# Mutations at the interface of an antibody Fv with a Bradyrhizobium DUF6894 protein

The surface that this antibody Fv covers on its target, a DUF6894 family protein from Bradyrhizobium, comprises a long loop, its flanking strands and one face of a helix. VH lies across the helix and the hydrophobic end of the loop, while VL meets the loop's earlier stretch. None of these antibodies has been made or assayed, and all structures and outcomes are computed.

Target sequence: MTRYYFDLIGEVPARDFLGHECSSEMEAREHASFIAHRIGNEHPHFVKPGNQIAVREEGGDAFYQAPIALTSRSGHH

Starting design: VH: QVKLVESGGGVVQPGRSLRLSCEASGFTFSDYDMHWVRQAPGKGLEWVAVIGYDGSTKYYADSVKGRFTISRDNSKNTVFMQMDSLRAEDTAVYYCHRQLYPLLFYIDYWGQGTLVTVSS VL: DIQMTQSPSTLSASVGDRVTITCRASQSILSALAWYQQKAGKAPKLLIYKASNLESGVPSRFSGSGSETDFTLTISSLQPDDVATYYCQQAYSGPHTFGQGTKVEIK

This is the structural model for those sequences.
């Protein structure tokens, strides 16, 4: 398990304080997409070009970004 | 409609313990980090502690570290704070608040708070 | 920790006056700032998020501006209902610290 951090970048950036334990980078990428859709669904005004969840390890550079987006009710992606 | 209801405050002597509870409704509790913030009478707001949405990660302000323990029970939509070795400076109204993990950190909903008074 | 400094500590003004409260961060927080209003005996209420966005139900006489380290809350025409203490909070990097508050009074 490695702790990954999920920073909000774009108009109002914010650094993830707690992070989240993931077993792999692939799991961290999936979690970033999950967070991005949850934020988009809960707060649609964040669904804008450039607003993204950026994934990093502690002290590292971001290696993946997921755009804030609405999840369709059909549940694909 | 989001609701947060704090309880468990009271009047206690220095060195005693209290356990605060915060019951949540109107949202998917297990998706949110939960925080405690306090306000001493006539003073400003001070962040106290946070627990991650799954309960695995906790952080504390230096002023309470080693004395306070935050916990949660996602099956009961409740966050707790065990306050041990209470001091006069812990006298405050205690509020819980939610944060959509990981980042939408501004306090969109406040409960009424619960008053803790620590005095001889 | 990022320190947030508000000024003034207390502000007295007349109904209809333009009121300005400032908040300064000890390091850049980009635009990750919230403003709260707290009336006596009540819990705080979110007014403004992301430095300049009004929360739903907040009167349009409230506005926020600024970025990086210097931020302003403005009440364009002070009303009796605006008597309260106002707090800023940085939302950029934990722990998410508050300013010490600004009490707004009517003359």

Numbering is sequential along each chain, and antibody residues carry the prefix VH or VL.

## 1. VH Thr57 and VL Tyr92

This design has leucine in place of VH Thr57 and aspartate in place of VL Tyr92. The threonine hydrogen-bonds to target Arg3 and rests against Leu18; the tyrosine covers target Pro13 and Arg15, pairing backbones with the latter. The combination is predicted to weaken binding and is not kept. No reliable complex emerges, although lost hydrogen bonding or aromatic packing could be responsible.

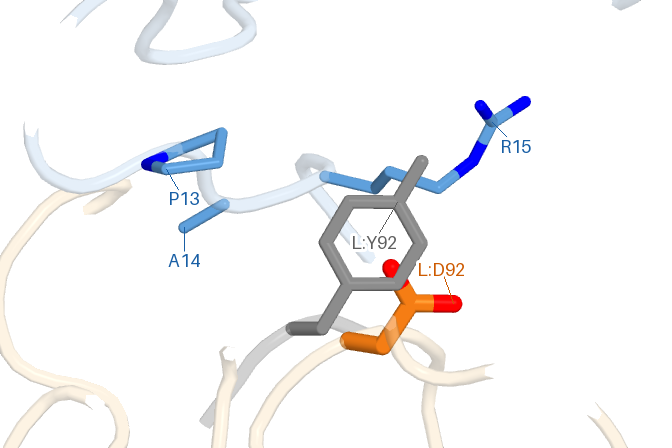
Aspartate (orange) in place of VL Tyr92 (gray), with target Pro13, Ala14 and Arg15 (blue). The close-ups each come from a single predicted structure, whose polar contacts are dashed; a bond that most other predictions lack is treated as absent in the text.

## 2. VH Tyr101 and VH Ile107

Serine takes the place of VH Tyr101, which contacts target Gly19 and Ile35, and phenylalanine that of VH Ile107, which has no persistent target contact. The result is a predicted gain and becomes the best design so far. The serine hydrogen-bonds to target Glu42 and His43, while the new phenylalanine stays off the target. VH Pro102 leaves target Phe6 and Asp16 for Arg38, VH Phe105 gains target Ala14 and Phe17, and VH Asp31 loses its salt bridge to target Arg38. Removing the bulky tyrosine may let CDR-H3 reseat, but neither mutation is tested alone.

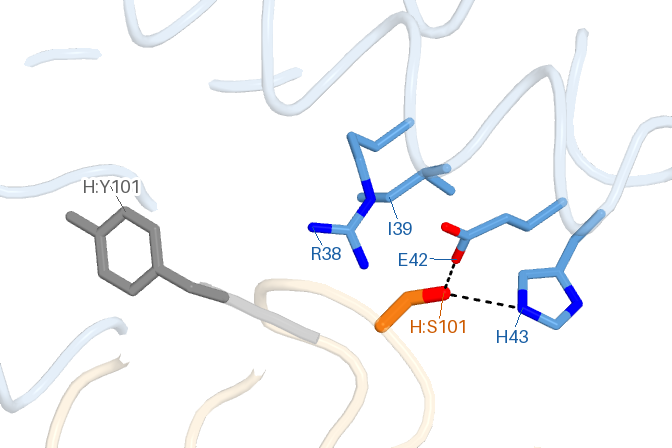
Serine in place of VH Tyr101, with the earlier binder superimposed on the new pose beside target Arg38, Glu42 and His43.

## 3. VH Leu104 and VL Ser31

Isoleucine stands in place of VH Leu104, which lies against target His43 and Phe46, and leucine in place of VL Ser31, which hydrogen-bonds to the backbone of target Glu11. The design scores below the best so far and is dropped. The antibody shifts, the isoleucine makes no lasting contact, and the leucine only grazes target Glu11 and Val12. Altered branching and the missing hydroxyl may both contribute.

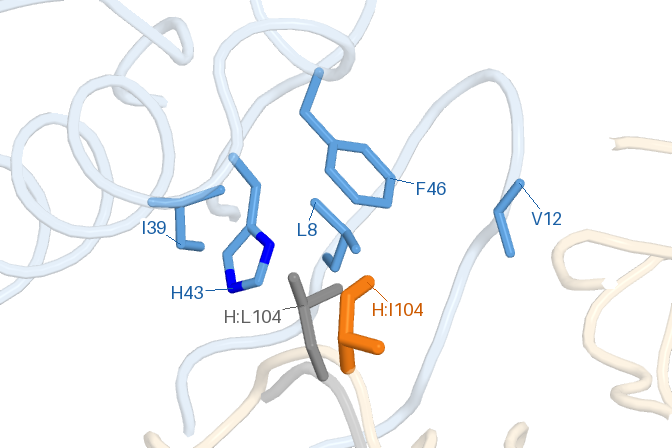
Isoleucine in place of VH Leu104, with target Ile39, His43 and Phe46.

## 4. VH Tyr53 and VL Ala32

Here serine is in place of VH Tyr53, which meets target His20 and His31, and tyrosine in place of VL Ala32, which just reaches target Pro13. The predicted loss is large, and design 2 stands. The antibody cannot be placed with confidence; plausibly one mutation removes useful packing, the other crowds the target loop, or both.

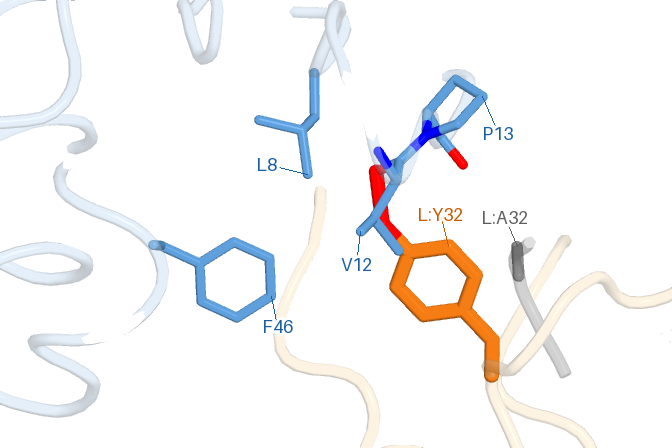
Tyrosine in place of VL Ala32, with target Val12, Pro13 and Phe46.

## 5. VH Pro102 and VH Leu103

Glycine in place of VH Pro102 accompanies tyrosine in place of VH Leu103. The proline contacts target Ile35 and Arg38, and the leucine sits among target Phe6, Leu8, Asp16 and Ile35. The pair is predicted to be strongly deleterious and is discarded. No dependable bound structure results. Glycine may loosen CDR-H3, and tyrosine may overfill the leucine's pocket.

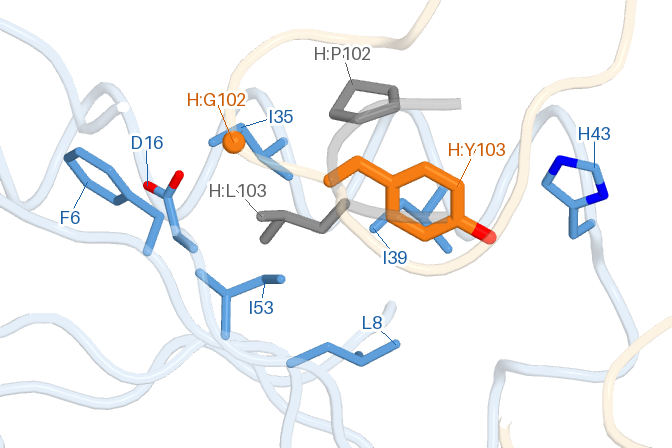
Glycine and tyrosine in place of VH Pro102 and VH Leu103, with target Phe6, Leu8, Asp16 and Ile35.

## 6. VH Asp54 and VH Leu103

This design puts glutamate in place of VH Asp54, which brushes target His20, and arginine in place of VH Leu103, the occupant of that pocket. It is predicted to weaken binding, so design 2 remains. The glutamate has no stable partner. The arginine keeps the leucine's contacts, adding a salt bridge to target Asp16 and a hydrogen bond to the backbone of Phe6, while VL Ser31 loses its bond to target Glu11. Burying a charge among hydrophobic side chains may cost more than the new bonds return.

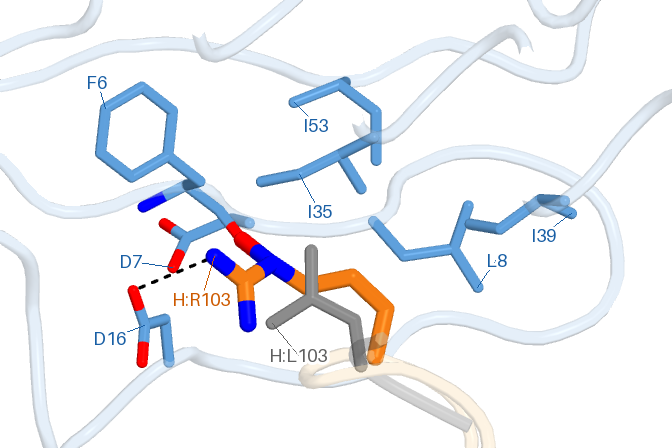
Arginine in place of VH Leu103, with target Phe6, Leu8, Asp16 and Ile35.

## 7. VH Leu104 and VL Tyr92

Phenylalanine goes in place of VH Leu104, against target His43 and Phe46, and glutamine in place of VL Tyr92, against target Pro13 and Arg15. The outcome is a predicted loss, and neither is retained. Phenylalanine preserves the leucine's contacts, whereas glutamine keeps only the backbone bond to target Arg15; VH Ser101 also loses its bond to target Glu42. The missing tyrosine ring or a disturbed CDR-H3 could explain the result.

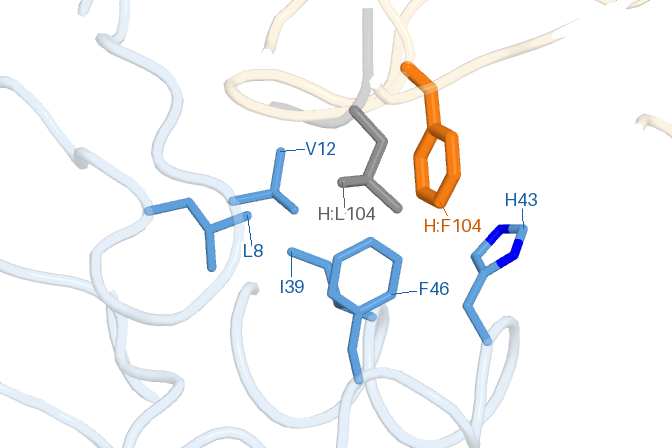
Phenylalanine in place of VH Leu104, with target Ile39, His43 and Phe46.

## 8. VH Val50 and VL Ala32

Arginine takes the place of VH Val50, which touches target Phe17 and Leu18, and lysine that of VL Ala32, at the edge of target Pro13. The design scores far below the best so far and is set aside. Its binding mode is unresolved, but long, charged side chains probably suit these close, nonpolar surroundings poorly.

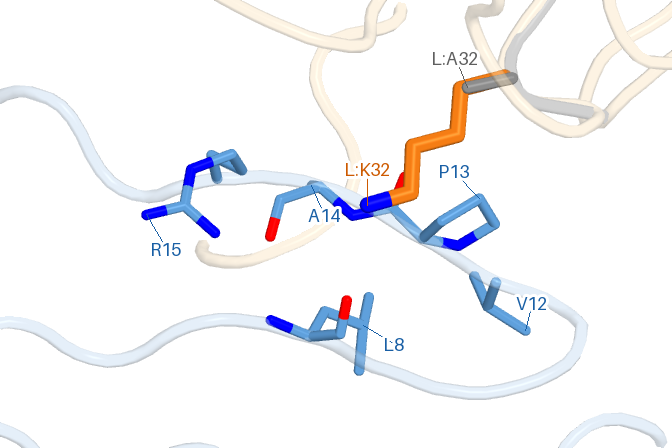
Lysine in place of VL Ala32, superimposed on the earlier design's pose beside target Val12, Pro13 and Ala14.

## 9. VH Gly52 and VL Ala32

Methionine is in place of VH Gly52 and tryptophan in place of VL Ala32. The original residues make only glancing contact with target Leu18 and Pro13, respectively. A large predicted loss leaves design 2 unchanged. No convincing complex is obtained, and either site may lack room for so large a side chain.

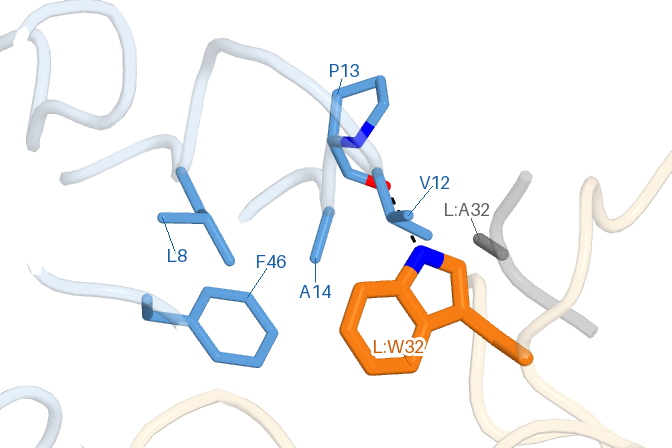
Tryptophan in place of VL Ala32, with target Val12, Pro13 and Phe46.

## 10. VH Thr57

The sole mutation is tryptophan in place of VH Thr57, which hydrogen-bonds to target Arg3 and contacts Leu18. It is predicted to weaken binding greatly and is rejected. The bound geometry is uncertain, but together with design 1 the result suggests that this site disfavors bulky, hydrophobic replacements.

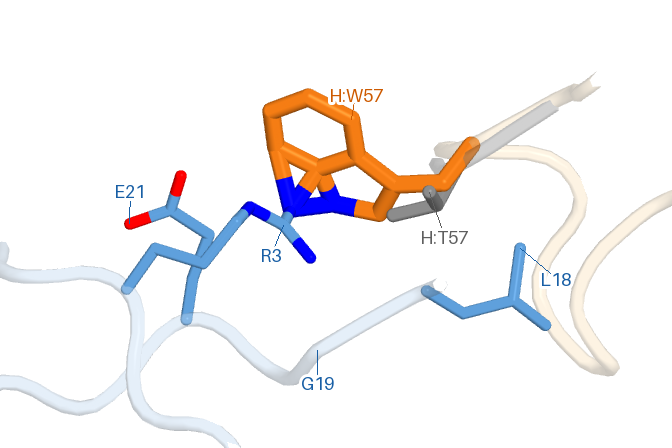
Tryptophan in place of VH Thr57, with target Arg3, Leu18 and Gly19.

## 11. VL Ala32

This design has serine in place of VL Ala32, which lightly touches target Pro13. The mutation is predicted to be beneficial and joins those of design 2 in the best design so far. Serine hydrogen-bonds to the backbone of target Pro13, although target Glu11 loses its hydrogen bond with VL Ser31 and its salt bridge with VL Lys50. A hydroxyl apparently reaches the loop's backbone without the bulk of tyrosine, lysine or tryptophan.

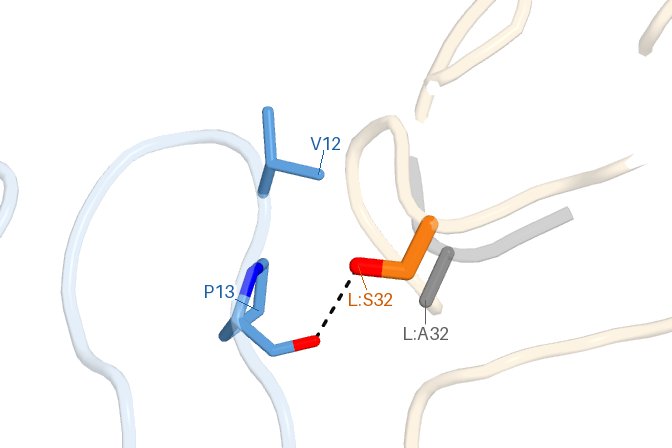
Serine in place of VL Ala32, with target Val12 and Pro13.

## 12. VH Thr57 and VL His96

Asparagine stands in place of VH Thr57, which now contacts only target Leu18, and leucine in place of VL His96, which lies against target Phe17. The predicted gain is large, and both are carried forward. Asparagine retains the contact with target Leu18 and hydrogen-bonds to Arg3 and the backbone of Gly19, while leucine still meets target Phe17. Elsewhere, VL Lys50 gains a hydrogen bond to target His45. A compact amide that both donates and accepts hydrogen bonds probably suits the first site, and a nonpolar side chain the second, but their contributions cannot be separated.

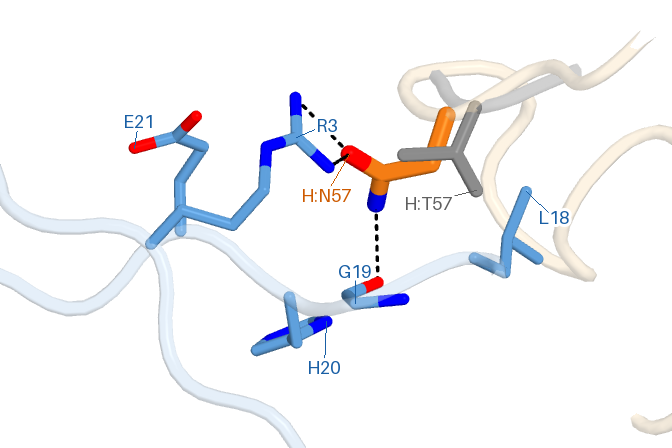
Asparagine in place of VH Thr57, with target Arg3, Leu18 and Gly19.

## 13. VL Ser93

Glutamate goes in place of VL Ser93, which skims target Arg15 and Phe17. The mutation is predicted to be neutral, and design 12 is kept. Glutamate rests against target Arg15 without forming a salt bridge, which may explain why the complementary charge brings no evident advantage.

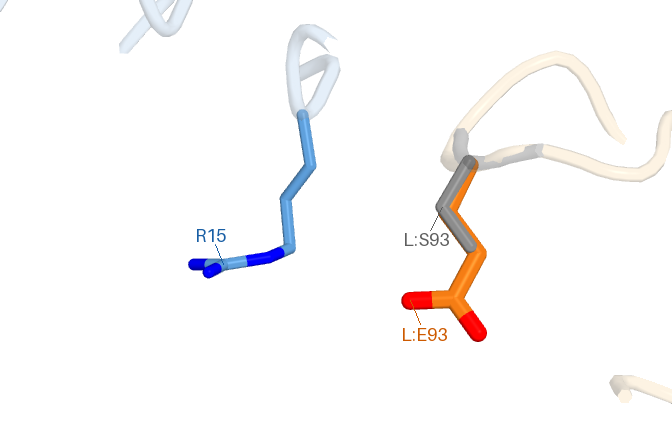
Glutamate in place of VL Ser93, with target Arg15.

## 14. VH Ser101 and VH Pro102

Arginine is in place of VH Ser101, which hydrogen-bonds to target Glu42, and glutamate in place of VH Pro102, which contacts target Ile35 and Arg38. The design scores far below the best so far and is abandoned. It yields no trustworthy complex. Despite opposite charges nearby on the target, added bulk or the loss of proline's rigidity may unseat CDR-H3.

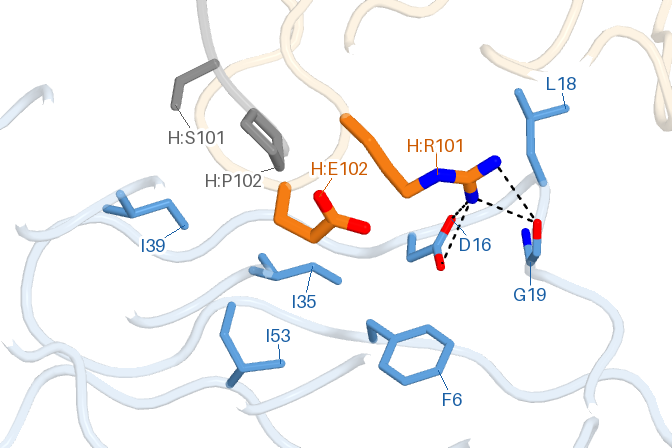
Arginine and glutamate in place of VH Ser101 and VH Pro102, with target Phe6, Asp16, Ile35 and Ile39.

## 15. VH Ser101

This design puts glycine in place of VH Ser101, the hydrogen-bond partner of target Glu42. Predicted binding is essentially unchanged, and serine stays. Glycine only brushes target His43, while VH Pro102 gains contact with target Ile39 and VH Leu103 with target Ala14. Considered alongside tyrosine and arginine, this suggests that small size matters more here than the hydrogen bond.

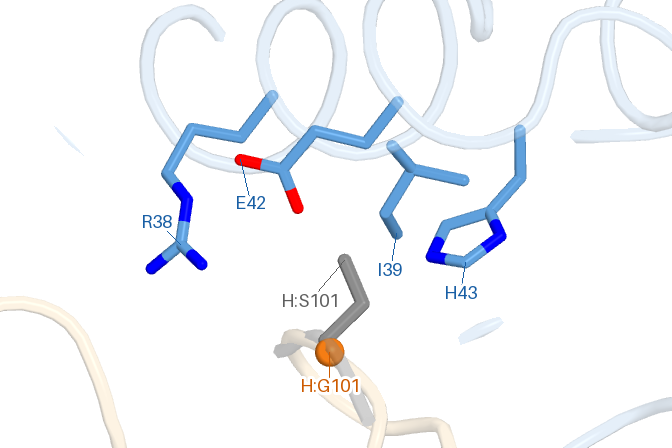
Glycine in place of VH Ser101, with target Arg38, Ile39, Glu42 and His43.

## The resulting interface

Design 12 is the best overall and is predicted to bind far better than the start. It carries VH Asn57, VH Ser101, VH Phe107, VL Ser32 and VL Leu96.

Final design: VH: QVKLVESGGGVVQPGRSLRLSCEASGFTFSDYDMHWVRQAPGKGLEWVAVIGYDGSNKYYADSVKGRFTISRDNSKNTVFMQMDSLRAEDTAVYYCHRQLSPLLFYFDYWGQGTLVTVSS VL: DIQMTQSPSTLSASVGDRVTITCRASQSILSSLAWYQQKAGKAPKLLIYKASNLESGVPSRFSGSGSETDFTLTISSLQPDDVATYYCQQAYSGPLTFGQGTKVEIK

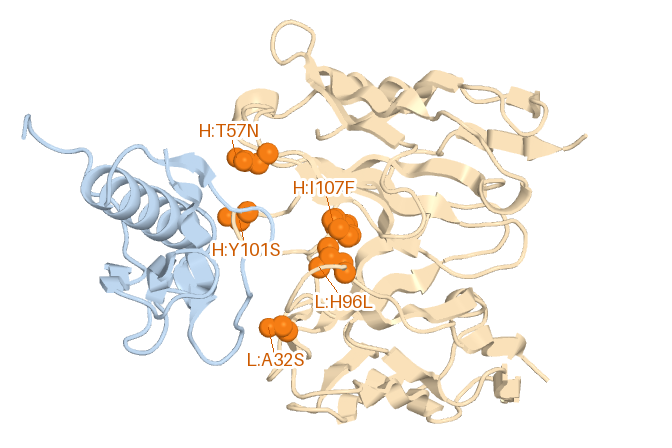
The final complex, with the target in pale blue, the antibody in pale orange and side chains that differ from the start as orange spheres.

The predictions favor a hydrophobic center, with VH Pro102 against the target helix, VH Leu103 beside target Phe6 and Leu8, and VH Leu104 against target His43 and Phe46. Target Phe17 is surrounded by the aromatic and aliphatic side chains of VH Trp47, VH Val50, VH Tyr59, VH Phe105 and VL Leu96. Around this center, they favor compact hydrogen-bonding residues at VH 57 and VL 32, a small residue at VH 101, and retention of VL Tyr92 along the target loop.

They disfavor hydrophobic bulk at VH 57. With less certainty, because the mutations come in pairs, they also disfavor large residues at VL 32 and VH 52, charge at VH 50 and VH 101 to 103, and removal of VH Tyr53 or VH Pro102.